The target was subunit IIA of a lactose/cellobiose PTS transporter from Lactobacillales, part of a system that couples sugar uptake to phosphorylation. Its binding site was a long, largely helical surface, with a hydrophobic stretch bordered by polar and charged side chains.

Target sequence: MMKSNTQSNENLDAAMNLIVNGGNARSSAMAAIKAARMGDFETAAAKLAEADTYIKEAHTKETALLTAEASGEPVNITLLMIHGQDHLMNAITIRDLADEFITLYQRQAKQ

The starting design was a 73-residue minibinder that laid two helices along this site: SEALRAALERARFLLRMIENDFRYLSRELRRLARGLDPDDVDALERKMVEYFGIEIRIVRNLIRRLERAARAA

Predicted complex (target, then binder):
Amino acid sequence: MMKSNTQSNENLDAAMNLIVNGGNARSSAMAAIKAARMGDFETAAAKLAEADTYIKEAHTKETALLTAEASGEPVNITLLMIHGQDHLMNAITIRDLADEFITLYQRQAKQ
Amino acid sequence: SEALRAALERARFLLRMIENDFRYLSRELRRLARGLDPDDVDALERKMVEYFGIEIRIVRNLIRRLERAARAA
């Protein structure tokens, strides 16, 4: 009972952490692209760094669950955790693409 | 059930968001392409198509499984 309640709270925390930080990372990465389009590469770099911070934070609750599973403890995966992981996957994709867009905007500005 | 319906709505919302992101960035790339090396533009376009294709397939598969579970309940 106590282990069930503790893991249930950890699962909810991990899911919400993934969703919130993933969403913030995506938003910051999109803002980086917008800033680069305007030629504001200082803001673009700052927003990309923000996105990286949110992605790092999104992983903080997930690591504990992965460690427990690797130690042989069963981990209950919820649909909300899967949803959160999908948000993080999308955010990482947008962040990586933003880096590429910034590079190309920088090249365009030099021409 | 209500839990399955909520999960299905969340997955459908995520799919729409991913599809919108792909359309937006595709338009941005076409605007950016003017005056740049076509090889650089093509490389980024291929990466975009690959990444979004994988994400869309993953989320569509989840939606399909949730729809099946909802019918079986």
């Amino acid at each position: 009972m106590m282990k069930s309640n503790t893991q249930s709270n950890e699962n909810l925390d991990a899911a919400m952490n993934l969703i919130v930080n993933g969403g913030n990372a995506r938003s910051s990465a999109m803002a980086a692209i917008k800033a680069a389009r305007m030629g504001d590469f200082e803001t673009a770099a700052a927003k990309l760094a923000e996105a990286d911070t949110y992605i790092k934070e999104a992983h903080t609750k997930e690591t504990a669950l992965l460690t427990a599973e690797a130690s042989g403890e069963p981990v209950n995966i919820t649909l909300l955790m899967i949803h959160g992981q999908d948000h993080l996957m999308n955010a990482i994709t947008i962040r990586d693409l933003a880096d590429e867009f910034i590079t190309l905007y920088q090249r365009q500005a030099k021409q | 059930s209500e839990a399955l319906r909520a999960a299905l709505e969340r997955a459908r919302f995520l799919l729409r968001m991913i599809e919108n992101d792909f359309r937006y960035l595709s338009r941005e790339l076409r605007r950016l392409a003017r005056g740049l090396d076509p090889d650089d533009v093509d490389a980024l376009e291929r990466k975009m198509v690959e990444y979004f294709g994988i994400e869309i397939r993953i989320v569509r598969n989840l939606i399909r499984r949730l729809e099946r579970a909802a019918r079986a309940a």

All structures and effects on binding described here were computed, reflecting a prediction model's assessment of the interface rather than any measurement.

## Step 1: L36H and E55V

With L36H in the binder's loop and E55V in helix 2, the design scored above the start and became the current lead. H36 gave up leucine's contact with target R107 but formed a hydrogen bond to the backbone of target L104. V55 kept only target M89, losing glutamate's hydrogen bonds to N90 and T93. An added loop anchor or the removal of a partly buried charge could have explained the gain.

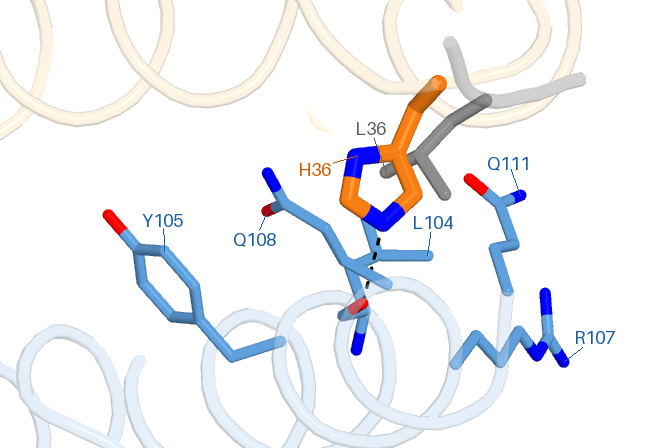
L36H near target L104, R107 and Q108, with the old side chain gray, the new one orange and target residues blue. Throughout, dashed lines are the polar contacts of just the one model drawn; the description keeps to bonds found in a majority of the models.

## Step 2: E28I and L44F

The pair E28I and L44F ranked far lower than the current lead. In helix 1, E28 had made a salt bridge with target R37 and a hydrogen bond to Y105, neither of which isoleucine could supply. F44, in helix 2, added target L97 to its neighbors. The lost polar bonds were a plausible cause, though the larger ring may also have fitted poorly.

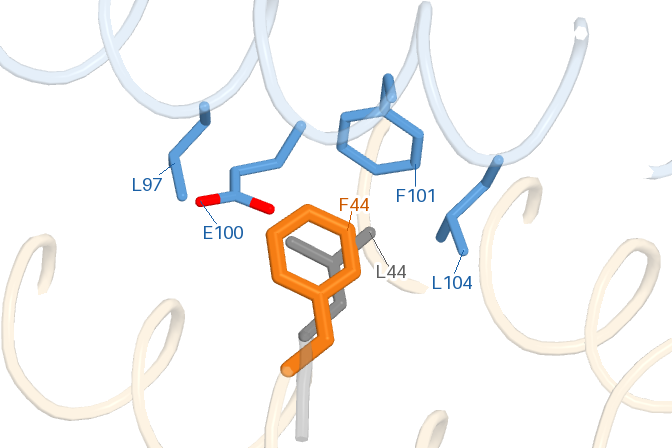
L44F beside target L97, E100, F101 and L104.

## Step 3: M48I and Y51S

M48I and Y51S, both in helix 2, ranked higher and were carried forward. I48 preserved methionine's contacts with target L97 and F101, while S51 withdrew from L97 and only grazed T93. Binder L25 now reached target L97 as well. A stiffer side chain at 48 or less bulk at 51 may have let the helices settle more closely.

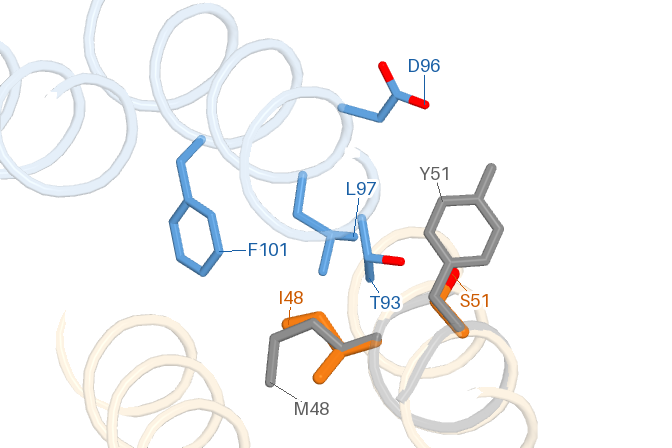
M48I and Y51S facing target T93, L97 and F101.

## Step 4: R10G and Y24F

Replacing two helix 1 residues, with R10G and Y24F, left the design scoring below the current lead. R10 had lain against target L80 and H83, whereas glycine offered only a backbone hydrogen bond to H83. F24 retained target M30 and added K34. Glycine's missing side chain and weak helix preference made it the likelier liability.

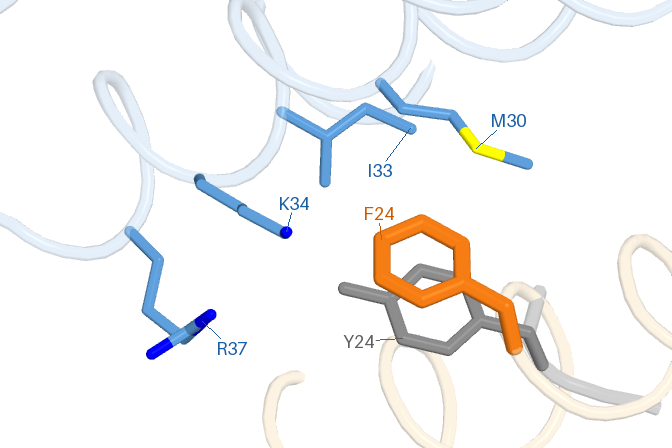
Y24F near target M30 and K34.

## Step 5: M17V and D21E

M17V with D21E scored far below the current lead. In the middle of helix 1, valine scarcely reached target R26, against which methionine had rested. E21 reproduced aspartate's contacts, including the salt bridge to target R26 and hydrogen bond to N90. The contacts explained little of so large a fall, though binder A7 also lost target L79, suggesting a small displacement of the helix.

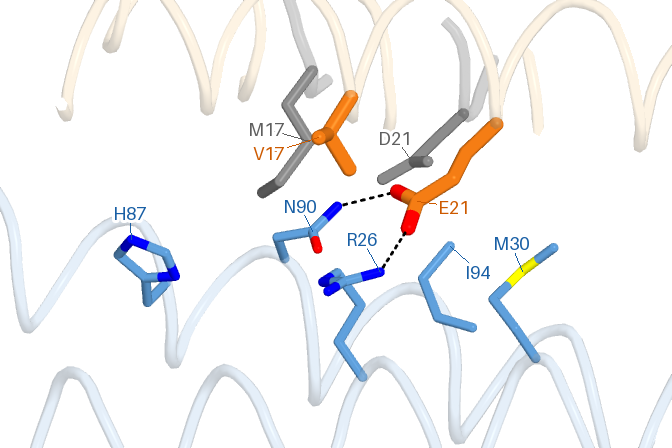
D21E and M17V near target R26, M30, N90 and I94.

## Step 6: L32F and I48V

A far lower rank followed L32F and I48V. Near the end of helix 1, F32 kept target L104 and Y105 but traded F101 for Q108. V48 met the same target residues as isoleucine, L97 and F101, with less bulk. Both replacements stayed hydrophobic, so shape probably mattered around target F101.

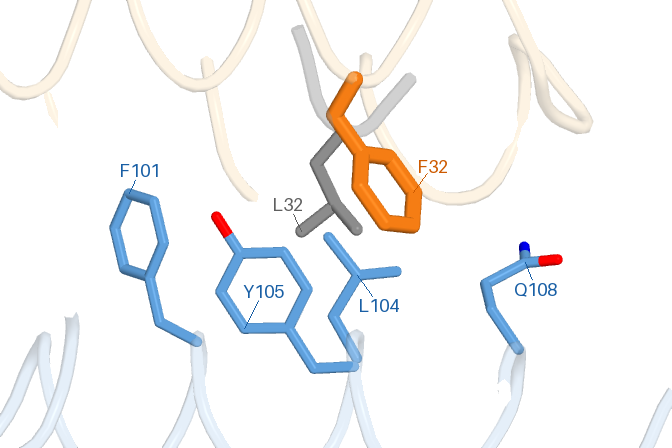
L32F among target F101, L104, Y105 and Q108.

## Step 7: M17F and K47R

The design carrying M17F and K47R ranked far lower than the current lead. F17 still lay against target R26, and R47, in helix 2, preserved the salt bridge with target E100. The contacts did not explain the drop.

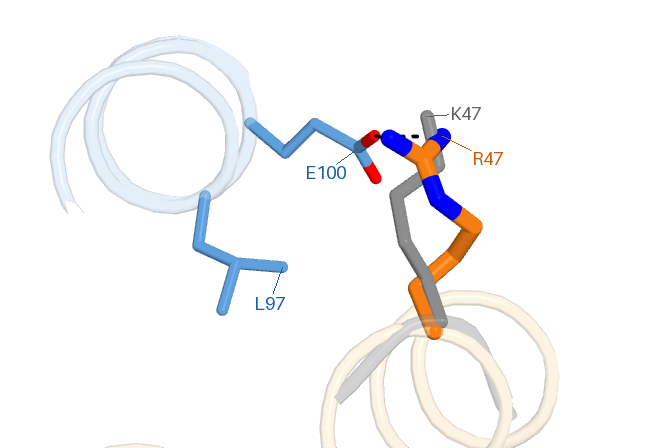
K47R beside target L97 and E100.

## Step 8: A7G and R10H

A7G and R10H, early in helix 1, put the score far below the current lead's. Glycine lost alanine's hold on target L79, and histidine kept target H83 but no longer reached L80. This end of the binder thus shed hydrophobic contact, and glycine may also have loosened the helix.

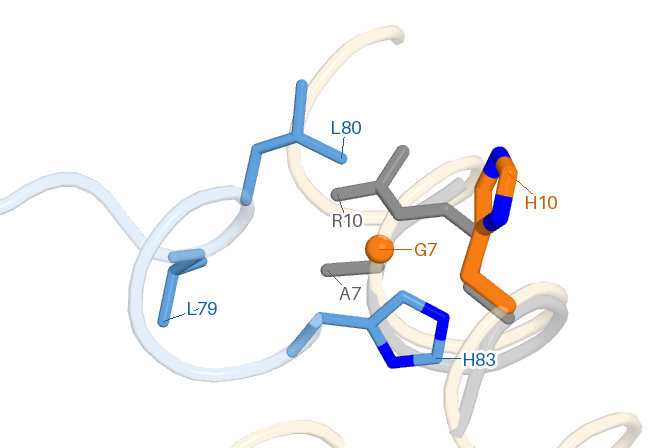
R10H and A7G opposite target L79, L80 and H83.

## Step 9: A11Y and L44H

Together, A11Y and L44H scored far below the current lead. In helix 1, alanine had only brushed target H83, whereas Y11 hydrogen-bonded to its backbone and to target D86. H44 kept target E100 but exchanged F101 for L104. The new bonds may have been outweighed by the loss of leucine beside F101, or by tyrosine's own bulk.

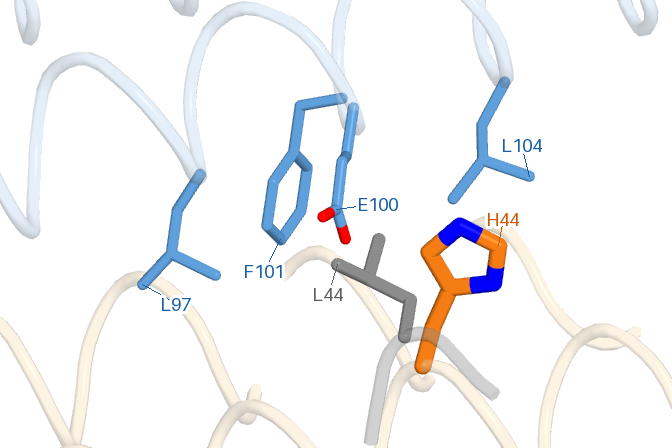
L44H near target E100, F101 and L104.

## Step 10: R31W and G35N

R31W and G35N ranked about level with the current lead and were not kept. At the end of helix 1, W31 removed a positive charge close to target R37 and lay against both R37 and Y105. N35 met target Q108, where glycine had only skimmed Q111. These peripheral positions appeared tolerant, unless opposing effects canceled.

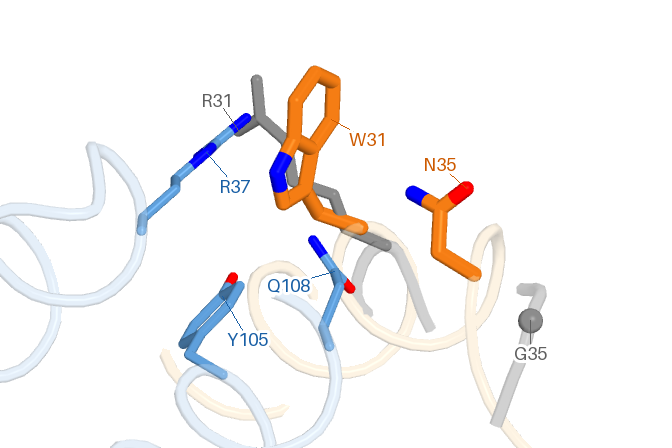
R31W and G35N near target R37, Y105 and Q108.

## Step 11: H36G and V55E

With H36G and V55E, the design fell far below the current lead in score. Glycine lost the loop's hydrogen bond and packing with target L104. The restored E55 touched target N90 instead of M89, without regaining its original hydrogen bonds. This supported the value of the pair from step 1 but did not separate their contributions.

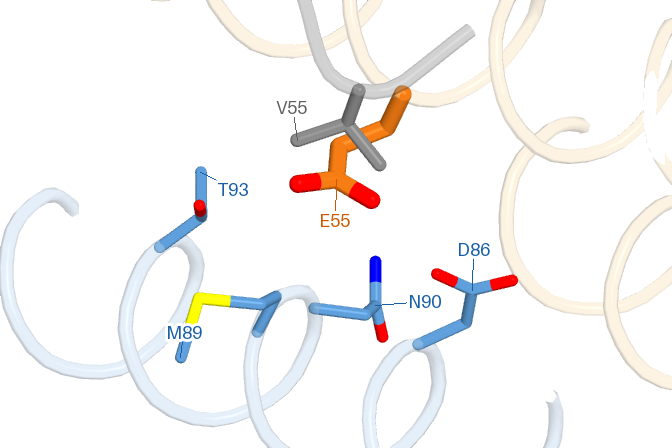
V55E near target M89, N90 and T93.

## Step 12: E28D and R31P

E28D combined with R31P ranked far lower. No reliable pose emerged, so the new contacts could not be read. Proline probably disrupted helix 1, and the shorter aspartate may have struggled to reach E28's target partners, R37 and Y105.

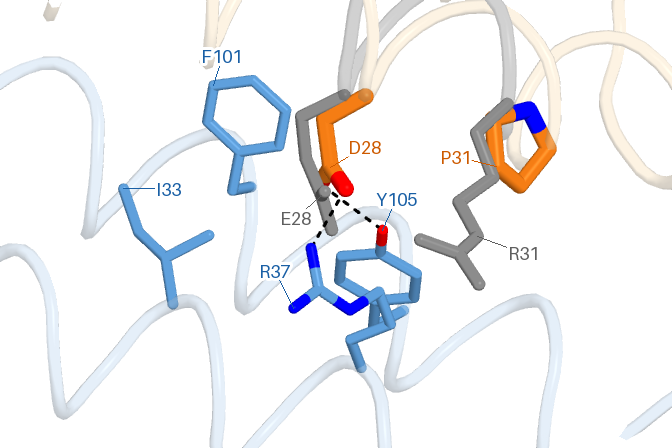
E28D and R31P with target I33, R37, F101 and Y105.

## Step 13: D40F and L44V

The helix 2 replacements D40F and L44V scored far below the current lead. F40 touched target L104 and R107 but could not keep aspartate's salt bridge with R107. V44 lost target F101 and met L104 instead. Giving up either the ion pair or leucine's fit could have been costly.

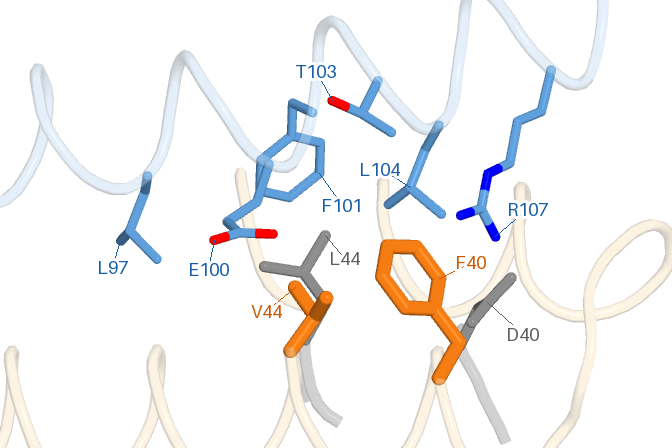
L44V and D40F near target E100, F101, L104 and R107.

## Step 14: A11Q and S51K

A11Q and S51K scored above the current lead and took its place. Q11 spanned the gap left by alanine, its amide hydrogen-bonding to target H83 and D86. K51 lay along target T93 and L97, restoring contacts that tyrosine had once made, now with a slender, flexible chain. Either or both could have supplied the gain.

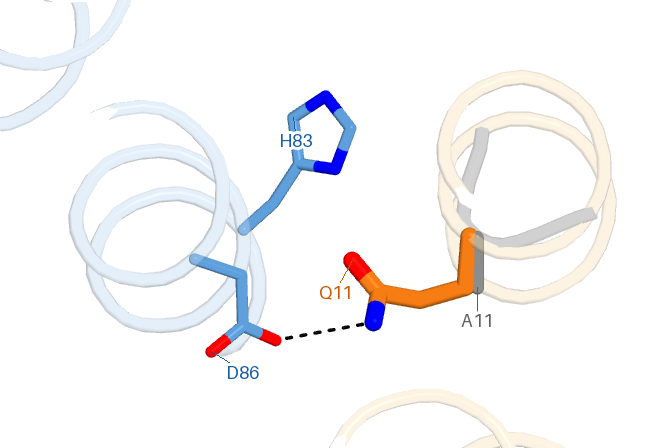
A11Q beside target H83 and D86.

## Step 15: D21S and L25Y

Introducing D21S and L25Y into helix 1 sent the design far lower in rank. Serine kept only target I94, losing the salt bridge to R26 and hydrogen bond to N90. Y25 added target I33 and I94 to leucine's neighbors and bonded to the I94 backbone. That broader contact may have failed to offset the lost polar anchor, or may itself have crowded the interface.

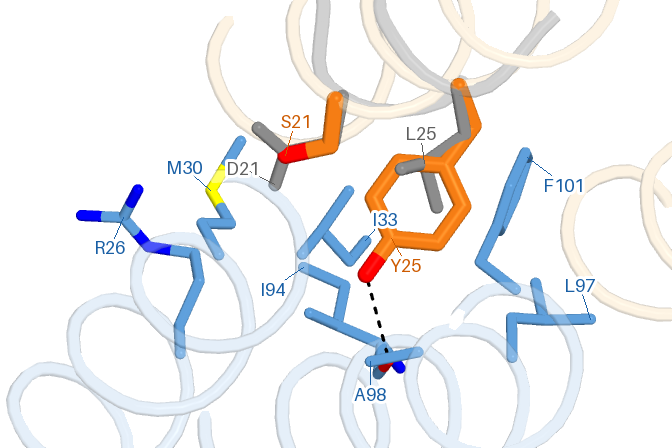
L25Y and D21S near target R26, M30, I33, I94, L97 and F101.

## Step 16: Q11L and L32H

The variant with Q11L and L32H ranked lower than the current lead. Leucine could not reproduce Q11's hydrogen bonds to target H83 and D86. H32 left target F101 and L104, touching R37 and Y105 instead. Each replacement seemed mismatched, with a nonpolar group facing polar partners and a polar ring at a hydrophobic patch.

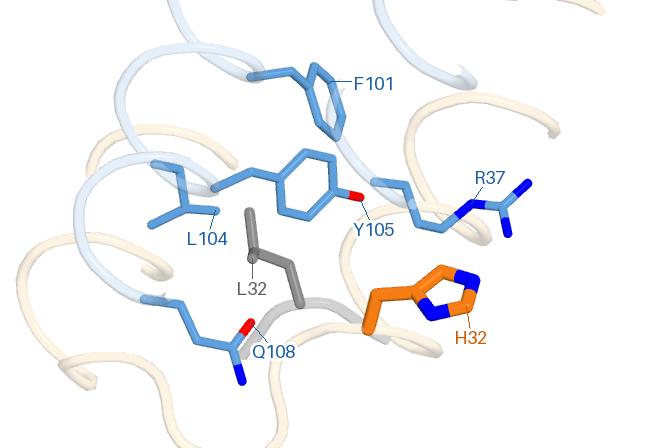
L32H near target R37, F101, L104 and Y105.

## Step 17: L14E and K51L

L14E with K51L scored far below the current lead, and the binder shifted on the target. In helix 1, L14 had covered target H83, D86 and H87; E14 kept H87 and formed a salt bridge with target R26. L51 retained lysine's neighbors, target T93 and L97. Repulsion from D86 and attraction to R26 may have moved the helix, as binder A7 and R10 lost their contacts with target L79, L80 and H83.

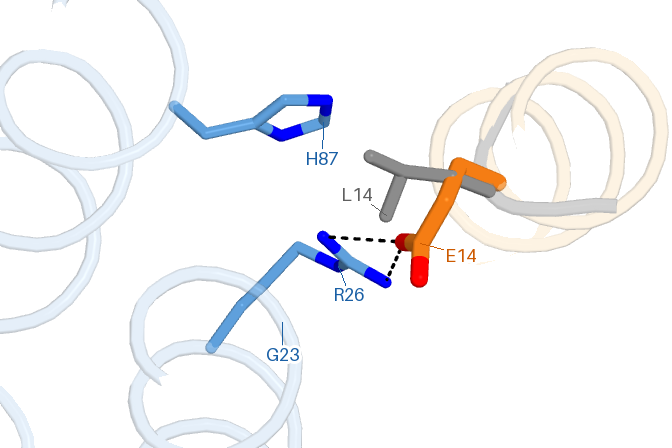
L14E near target R26 and H87, with the old binder overlaid on the new pose.

## Step 18: L32I and L44N

L32I and L44N ranked far lower than the current lead. I32 held only target Y105, losing F101 and L104, while N44 lost target F101 and made just glancing contact with E100 and L104. Both helices thus retreated from the same aromatic ring, a likely reason for the decline.

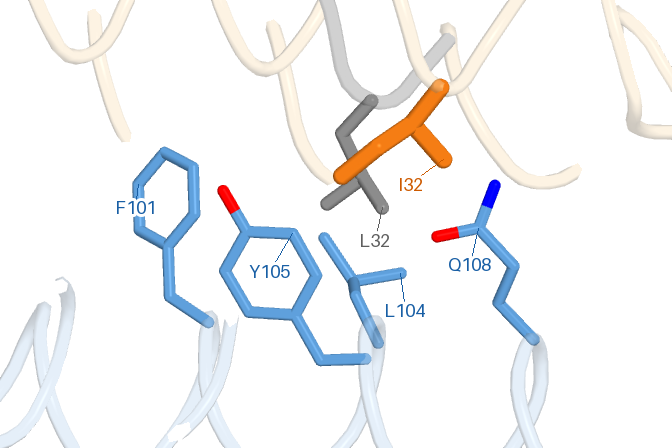
L32I near target F101, L104 and Y105.

## The resulting design

The best design came from step 14 and carried A11Q, L36H, M48I, Y51K and E55V relative to the start. It scored far above the starting design, with a confidently predicted interface.

Final sequence: SEALRAALERQRFLLRMIENDFRYLSRELRRLARGHDPDDVDALERKIVEKFGIVIRIVRNLIRRLERAARAA

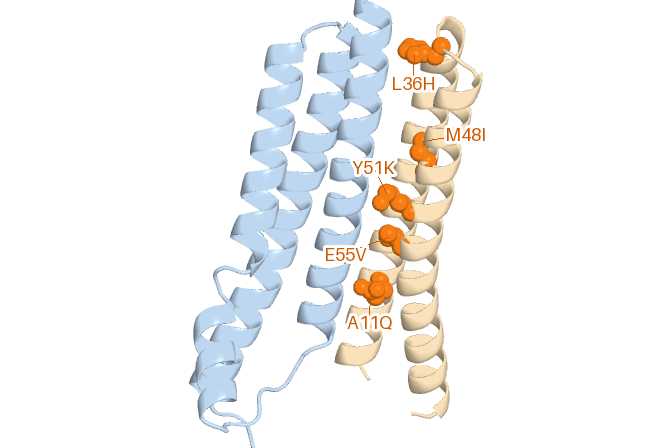
The final complex, with the target pale blue, the binder pale orange and side chains differing from the start shown as orange spheres.

Because replacements came in pairs, the preferences at individual positions remained inferences. The predictions favored an aliphatic core, with binder L25, L29, L32, L44 and I48 around target F101 and its neighbors L97 and L104. Every variant that replaced L32 or L44 ranked lower, even with another hydrophobic residue. Farther along, the favored design placed lysine at 51 over target T93 and L97, valine at 55 against M89, and binder A7, R10, L14 and M17 along target L79, L80, H83, H87 and R26.

Around this core, the predictions favored complementary polar groups: binder D21, E28 and D40 paired with target R26, R37 and R107, and binder K47 with target E100. Glutamine at 11 suited target H83 and D86, and histidine at 36 suited the L104 backbone. They argued against glycine or proline within the contacting stretch of helix 1, acidic residues at 14 or 55, and trading established salt bridges for extra hydrophobic contact.